A binder for this site on a thioredoxin family protein from Eubacteriales had to satisfy two kinds of chemistry at once. An exposed tryptophan, a proline and methionines offered nonpolar surface to bury, but beside them lay acidic and basic side chains, which are costly to take out of water without a polar partner.

The target sequence was: MAVKQIDPKSFEAEVSRSELPVLLEFYASWCPRCAMMEDVLEQFTAEQSGRIKVYSMEEEQAAQLMEYYGVDRVPAFLAFYNGKVTGVIVGGTSKEALESMFRRK

The starting binder was an antibody Fv: VH: EVQLVESGGGLVQPGGSLRLSCAASGFTFSSYPMSWVRQAPGKGLEWVANISEKGEMTYYLDSLKGRFTISRDNAKNSLYLQMNSLRAEDTAVYYCARIDPDLGFALDPWGQGTLVTVSS VL: DIQMTQSPSSLSASVGDRVTITCRASQGIYKYLAWYQQKPGKAPKLLLYAASSLQSGVPSRFSGSGSGTDFTLTISSLQPEDFATYYCQQAFDVLWTFGQGTKVEIK

Numbering ran sequentially along each chain, not by an antibody scheme. All structures and outcomes were computed rather than measured, with shifts in binding inferred from how favorable each predicted interface looked.

In the starting model, the heavy chain surrounded target Trp30 and presented CDR-H2 to target Glu59 and Glu60, while the light chain covered the helix bearing target Pro32, Arg33 and Met36. Each mutant was built on, and compared with, the best design up to that point, called the reference.

## Mutant 1: light-chain Tyr32→Leu

Light-chain Tyr32, in CDR-L1, rested against target Pro32. With Leu in its place, the Fv was predicted to be a far looser binder than the reference. No reliable pose emerged, so new contacts could not be read. Aromatic faces stack well on proline rings, and a branched aliphatic side chain was probably a poor substitute. Tyr stayed.

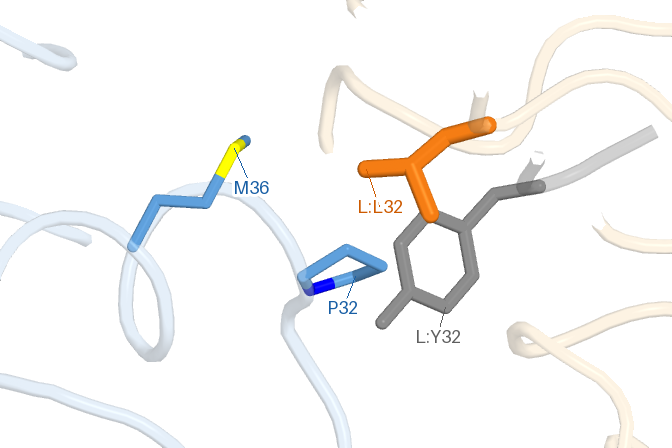
Light-chain Tyr32→Leu is shown near target Pro32 and Met36, with the old side chain gray, the new one orange and target residues blue. These views use one predicted model apiece and draw its polar contacts as dashes; the text goes by what most predictions agree on, which may be fewer bonds.

## Mutant 2: heavy-chain Glu53→Pro

Heavy-chain Glu53, in CDR-H2, made a backbone hydrogen bond to target Glu60 but also brought the two carboxylates close together. On changing it to Pro, the expected affinity increased, and this mutant became the reference. The proline only grazed target Trp30 and Glu60, so the gain probably came from relieving repulsion, stiffening the loop, or both.

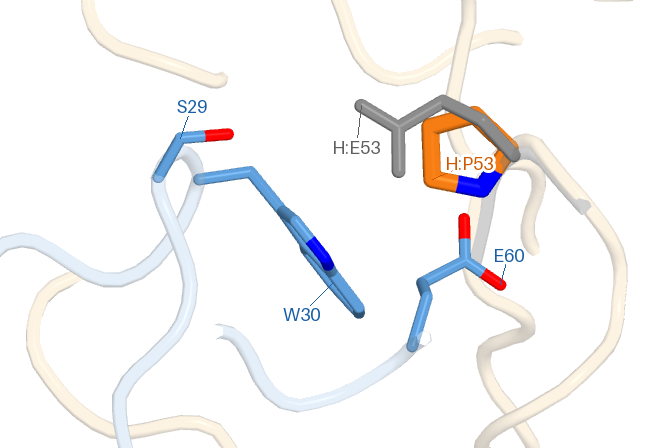
Heavy-chain Glu53→Pro is shown with target Ser29, Trp30 and Glu60.

## Mutant 3: heavy-chain Pro53→Ala

The new heavy-chain Pro53, with its marginal contacts to target Trp30 and Glu60, was next replaced by Ala. So changed, the Fv was predicted to bind less strongly, and Pro was kept. Ala regained the backbone hydrogen bond to target Glu60 and was just as uncharged, which suggested that proline offered more than charge removal, perhaps a backbone held in a useful conformation.

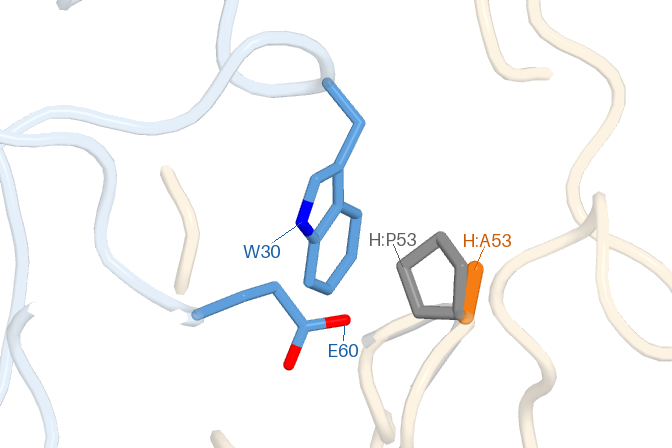
Heavy-chain Pro53→Ala appears beside target Trp30 and Glu60.

## Mutant 4: heavy-chain Gly55→Glu

Heavy-chain Gly55, in the same loop, hydrogen-bonded through its backbone to target Glu60. Glu here gave a much looser predicted binder than the reference and was dropped. The hydrogen bond disappeared, and the new residue hardly reached target Glu60. The turn may have needed backbone angles that only glycine adopts easily, and an acid so near another could have added to the cost.

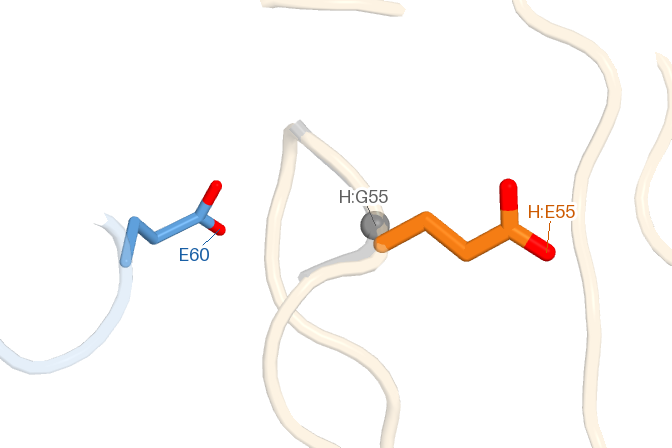
Heavy-chain Gly55→Glu is drawn with target Glu60.

## Mutant 5: heavy-chain Glu56→Lys and Tyr59→Arg

In CDR-H2, heavy-chain Glu56 lay against target Glu60 and made a backbone hydrogen bond to it. Heavy-chain Tyr59 contacted target Trp30, Glu59 and Arg73, and hydrogen-bonded to that glutamate. With Lys and Arg in their respective places, computed affinity fell steeply, and neither was kept.

The model found no dependable pose. Positive charge might have seemed suited to this acidic patch, but the pair also removed an aromatic ring and placed a cation near target Arg73. The two effects could not be separated here.

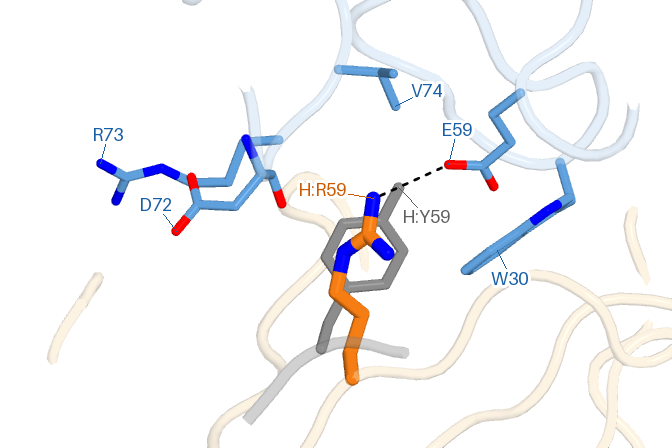
Heavy-chain Tyr59→Arg is shown among target Trp30, Glu59, Asp72, Arg73 and Val74.

## Mutant 6: heavy-chain Tyr59→Phe

Changing heavy-chain Tyr59 to Phe preserved the ring that met target Trp30 and Arg73 and removed only the hydroxyl, the apparent partner of target Glu59. This Fv was predicted to bind far less strongly, and Tyr was retained. Its pose was too uncertain to interpret, but so large a penalty for one oxygen atom suggested that the hydrogen bond mattered greatly.

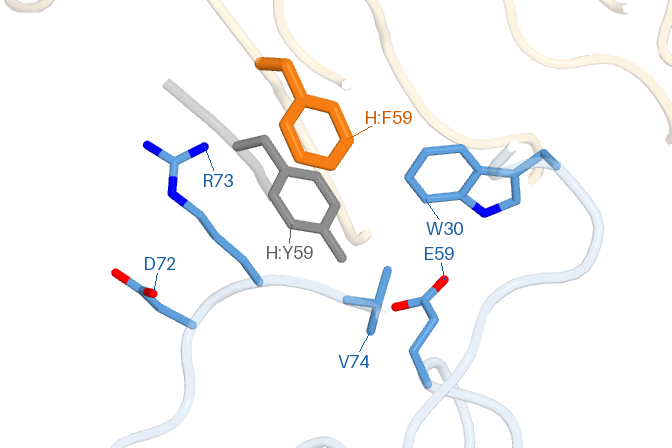
Heavy-chain Tyr59→Phe appears with target Trp30, Glu59, Asp72, Arg73 and Val74.

## Mutant 7: heavy-chain Met57→Tyr and light-chain Tyr32→Arg

Heavy-chain Met57, in CDR-H2, lay across target Glu59, Ala63 and Met66, while light-chain Tyr32 covered target Pro32. Putting Tyr at the first position and Arg at the second produced a far looser binder in the prediction, so the reference stood. The Fv could not be placed with any certainty. Loss of the light-chain ring was a plausible cause, given the earlier Leu result, although the bulkier heavy-chain residue may also have contributed.

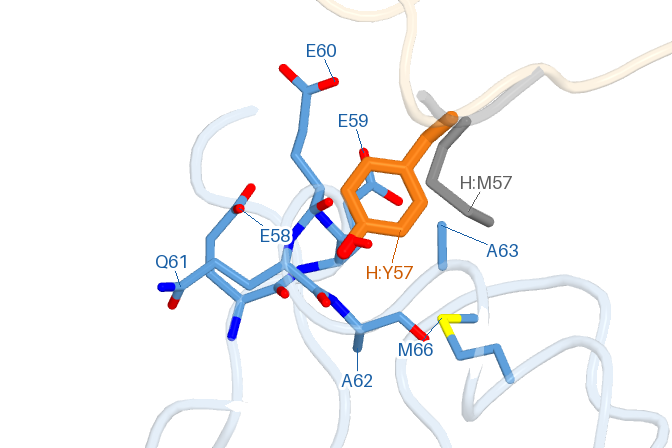
Heavy-chain Met57→Tyr is overlaid on the earlier design's pose, near target residues including Glu59, Ala63 and Met66.

## Mutant 8: light-chain Tyr32→Phe

Light-chain Tyr32, the partner of target Pro32, was this time changed to Phe. Modelled affinity stayed about where it was, and the reference kept Tyr. Phe still sat on target Pro32 and also reached Met36. Alongside the Leu mutant, this implied that the aromatic ring did the work here and that the hydroxyl was dispensable.

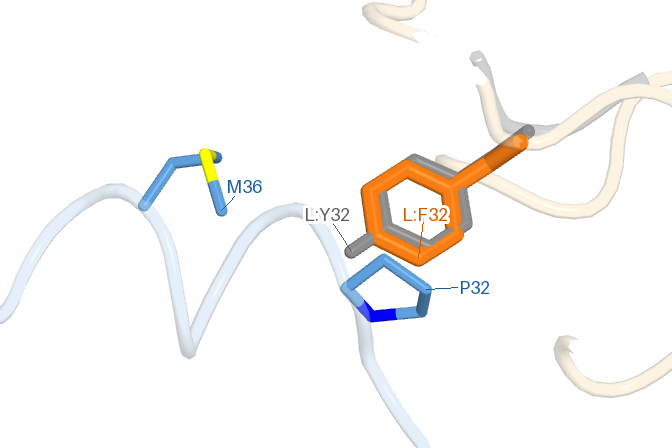
Light-chain Tyr32→Phe is drawn beside target Pro32 and Met36.

## Mutant 9: heavy-chain Met57→Arg and Thr58→Ser

Heavy-chain Met57 touched target Glu59, Ala63 and Met66, whereas its CDR-H2 neighbor Thr58 had no consistent contact. Given Arg and Ser at these positions, the Fv was predicted to bind more strongly, and it became the reference.

Arg preserved all three packing contacts and added a salt bridge to target Glu59 and a hydrogen bond to the backbone of target Asp72. Its aliphatic stem could evidently stand in for methionine while its charged tip found polar partners. Ser made no lasting contact, so Arg was the likelier contributor, but neither change was tested alone.

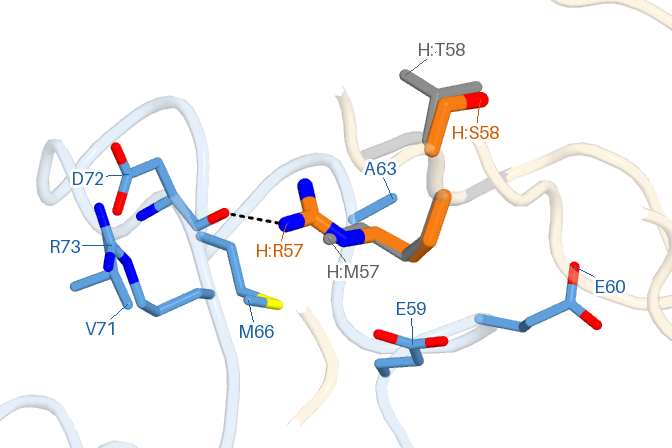
Heavy-chain Met57→Arg and Thr58→Ser are shown with target residues including Glu59, Ala63, Met66 and Asp72.

## Mutant 10: light-chain Tyr30→Leu

Light-chain Tyr30, in CDR-L1, leaned on target Met36. The Leu version was computed to be about as tight a binder as the reference and was not adopted. Leu made the same contact, suggesting that the flexible methionine accepted either an aliphatic or an aromatic neighbor.

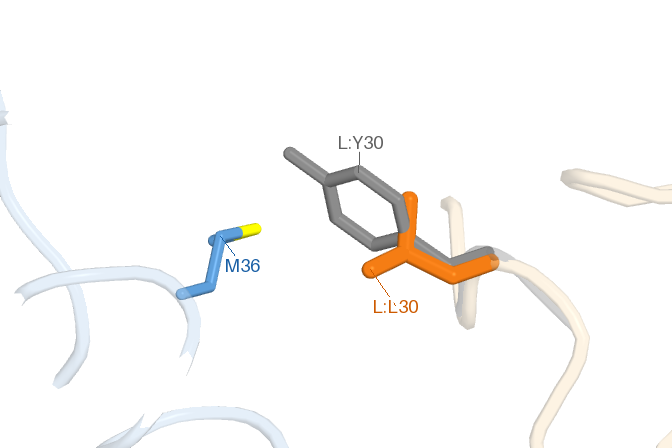
Light-chain Tyr30→Leu appears next to target Met36.

## Mutant 11: heavy-chain Pro33→Arg and light-chain Tyr30→Ser

Heavy-chain Pro33, in CDR-H1, sat against target Trp30, and light-chain Tyr30 against target Met36. When they became Arg and Ser, predicted affinity decreased, and both changes were discarded.

Arg still met target Trp30, but heavy-chain Asn50 and Ser52 lost their packing against it, while heavy-chain Arg57 gained a contact with target Glu60. The light-chain Ser scarcely reached target Met36. A disturbed tryptophan pocket or an uncovered methionine could each have been responsible.

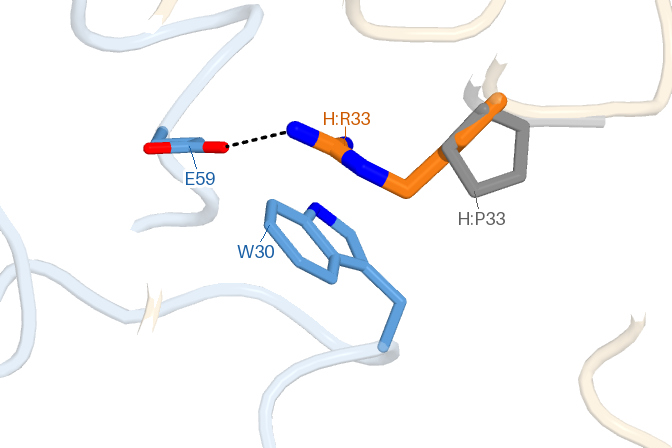
Heavy-chain Pro33→Arg is shown with target Trp30 and Glu59.

## Mutant 12: light-chain Ala91→Trp

Light-chain Ala91, in CDR-L3, only brushed target Pro32. With Trp there, the Fv was expected to bind less strongly, and Ala stayed. The indole did pack against target Pro32, and light-chain Tyr32 picked up target Met36, but heavy-chain Phe105 lost its own contact with the proline. The added bulk seemed to displace an existing partner.

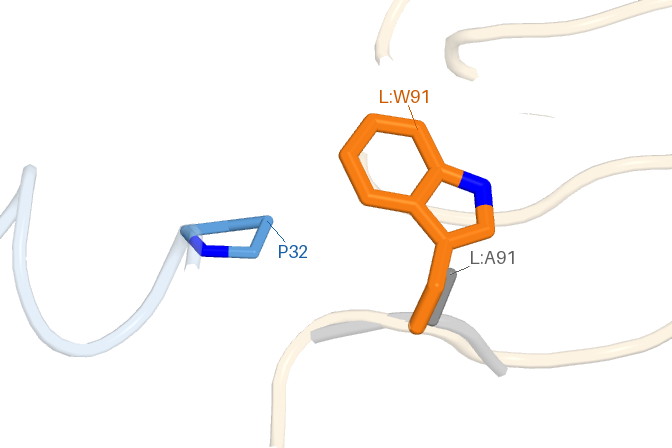
Light-chain Ala91→Trp is drawn with target Pro32.

## Mutant 13: heavy-chain Ile99→Met

Heavy-chain Ile99, in CDR-H3, formed part of the wall around target Trp30. Met gave a predicted binder roughly as tight as the reference, which remained unchanged. It kept the tryptophan contact, while light-chain Tyr32 gained target Met36 and light-chain Val94 gained target Trp30. In exchange, heavy-chain Asn50 and Ser52 came away from target Trp30, and heavy-chain Phe105 from target Pro32. The gains and losses apparently balanced.

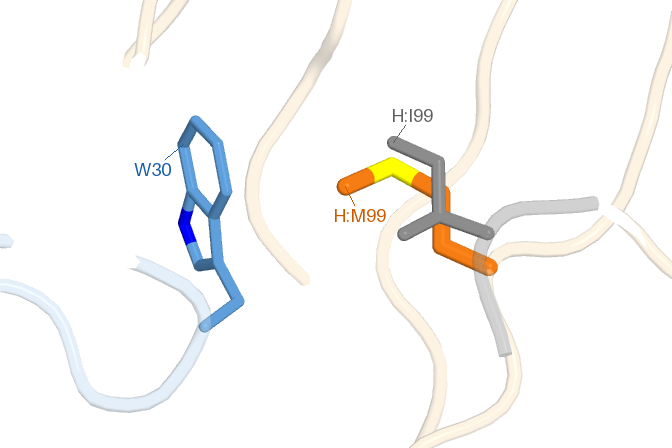
Heavy-chain Ile99→Met appears beside target Trp30.

## Mutant 14: heavy-chain Gly55→Gln and Phe105→Leu

Heavy-chain Gly55 supplied a backbone hydrogen bond to target Glu60, and heavy-chain Phe105, in CDR-H3, spanned target Trp30 and Pro32. With Gln and Leu substituted, modelled affinity dropped sharply, and the pair was set aside.

Both new residues kept those contacts, and the only loss was the packing of heavy-chain Ile99 on target Trp30, which hardly explained so large a fall. Strain in the glycine turn would have fitted the earlier Glu result, but loss of the aromatic ring was also a candidate.

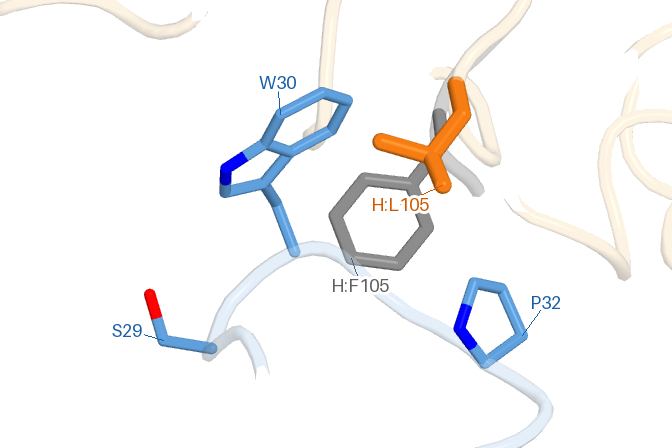
Heavy-chain Phe105→Leu is shown with target Ser29, Trp30 and Pro32.

## Mutant 15: light-chain Trp96→Tyr

Light-chain Trp96, in CDR-L3, made no persistent contact with the target. Changed to Tyr there, the Fv was predicted to bind more strongly and became the reference. Tyr had no regular target contact either, but nearby light-chain Val94 now packed against target Trp30 and Val74. The effect was presumably indirect, with the smaller ring letting the loop settle closer.

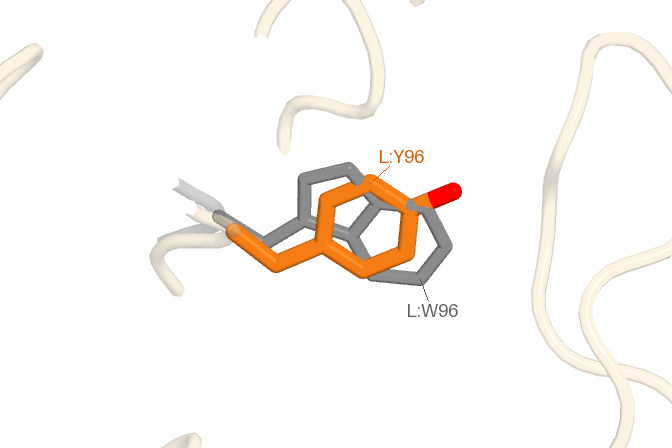
Light-chain Trp96→Tyr is shown with no target residue near enough to draw.

## The resulting design and what the site favored

The best design overall was: VH: EVQLVESGGGLVQPGGSLRLSCAASGFTFSSYPMSWVRQAPGKGLEWVANISPKGERSYYLDSLKGRFTISRDNAKNSLYLQMNSLRAEDTAVYYCARIDPDLGFALDPWGQGTLVTVSS VL: DIQMTQSPSSLSASVGDRVTITCRASQGIYKYLAWYQQKPGKAPKLLLYAASSLQSGVPSRFSGSGSGTDFTLTISSLQPEDFATYYCQQAFDVLYTFGQGTKVEIK

It carried heavy-chain Glu53→Pro, Met57→Arg and Thr58→Ser, together with light-chain Trp96→Tyr. It was predicted to bind far better than the starting Fv, and its interface was modelled with confidence.

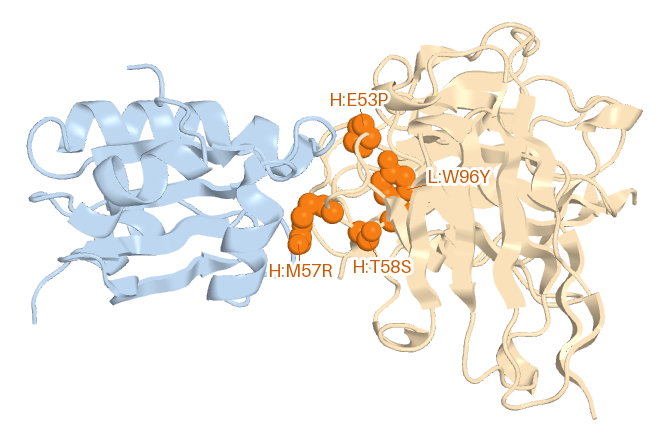
The whole final complex is shown with the target pale blue, the binder pale orange and the side chains that differ from the start as orange spheres.

The predictions favored a snug enclosure of target Trp30 by heavy-chain Pro33, Asn50, Ser52, Tyr59, Ile99 and Phe105, joined by light-chain Val94. Over target Pro32 they favored an aromatic ring at light-chain position 32, whereas Leu sufficed at light-chain 30 and Met at heavy-chain 99. Behind the interface, Tyr was preferred to Trp at light-chain 96. Light-chain Gln27, Phe92 and Asp93 held target Arg33, and heavy-chain Lys65 paired with target Asp72, though these were never varied.

Against target Glu59 and Glu60, the predictions favored a heavy-chain loop offering backbone hydrogen bonds, with Pro53, Gly55, the hydroxyl of Tyr59, and Arg57 accompanied by Ser58. They argued against acids at heavy-chain 53 or 55, Trp at light-chain 91, and adding positive charge at the expense of heavy-chain Tyr59.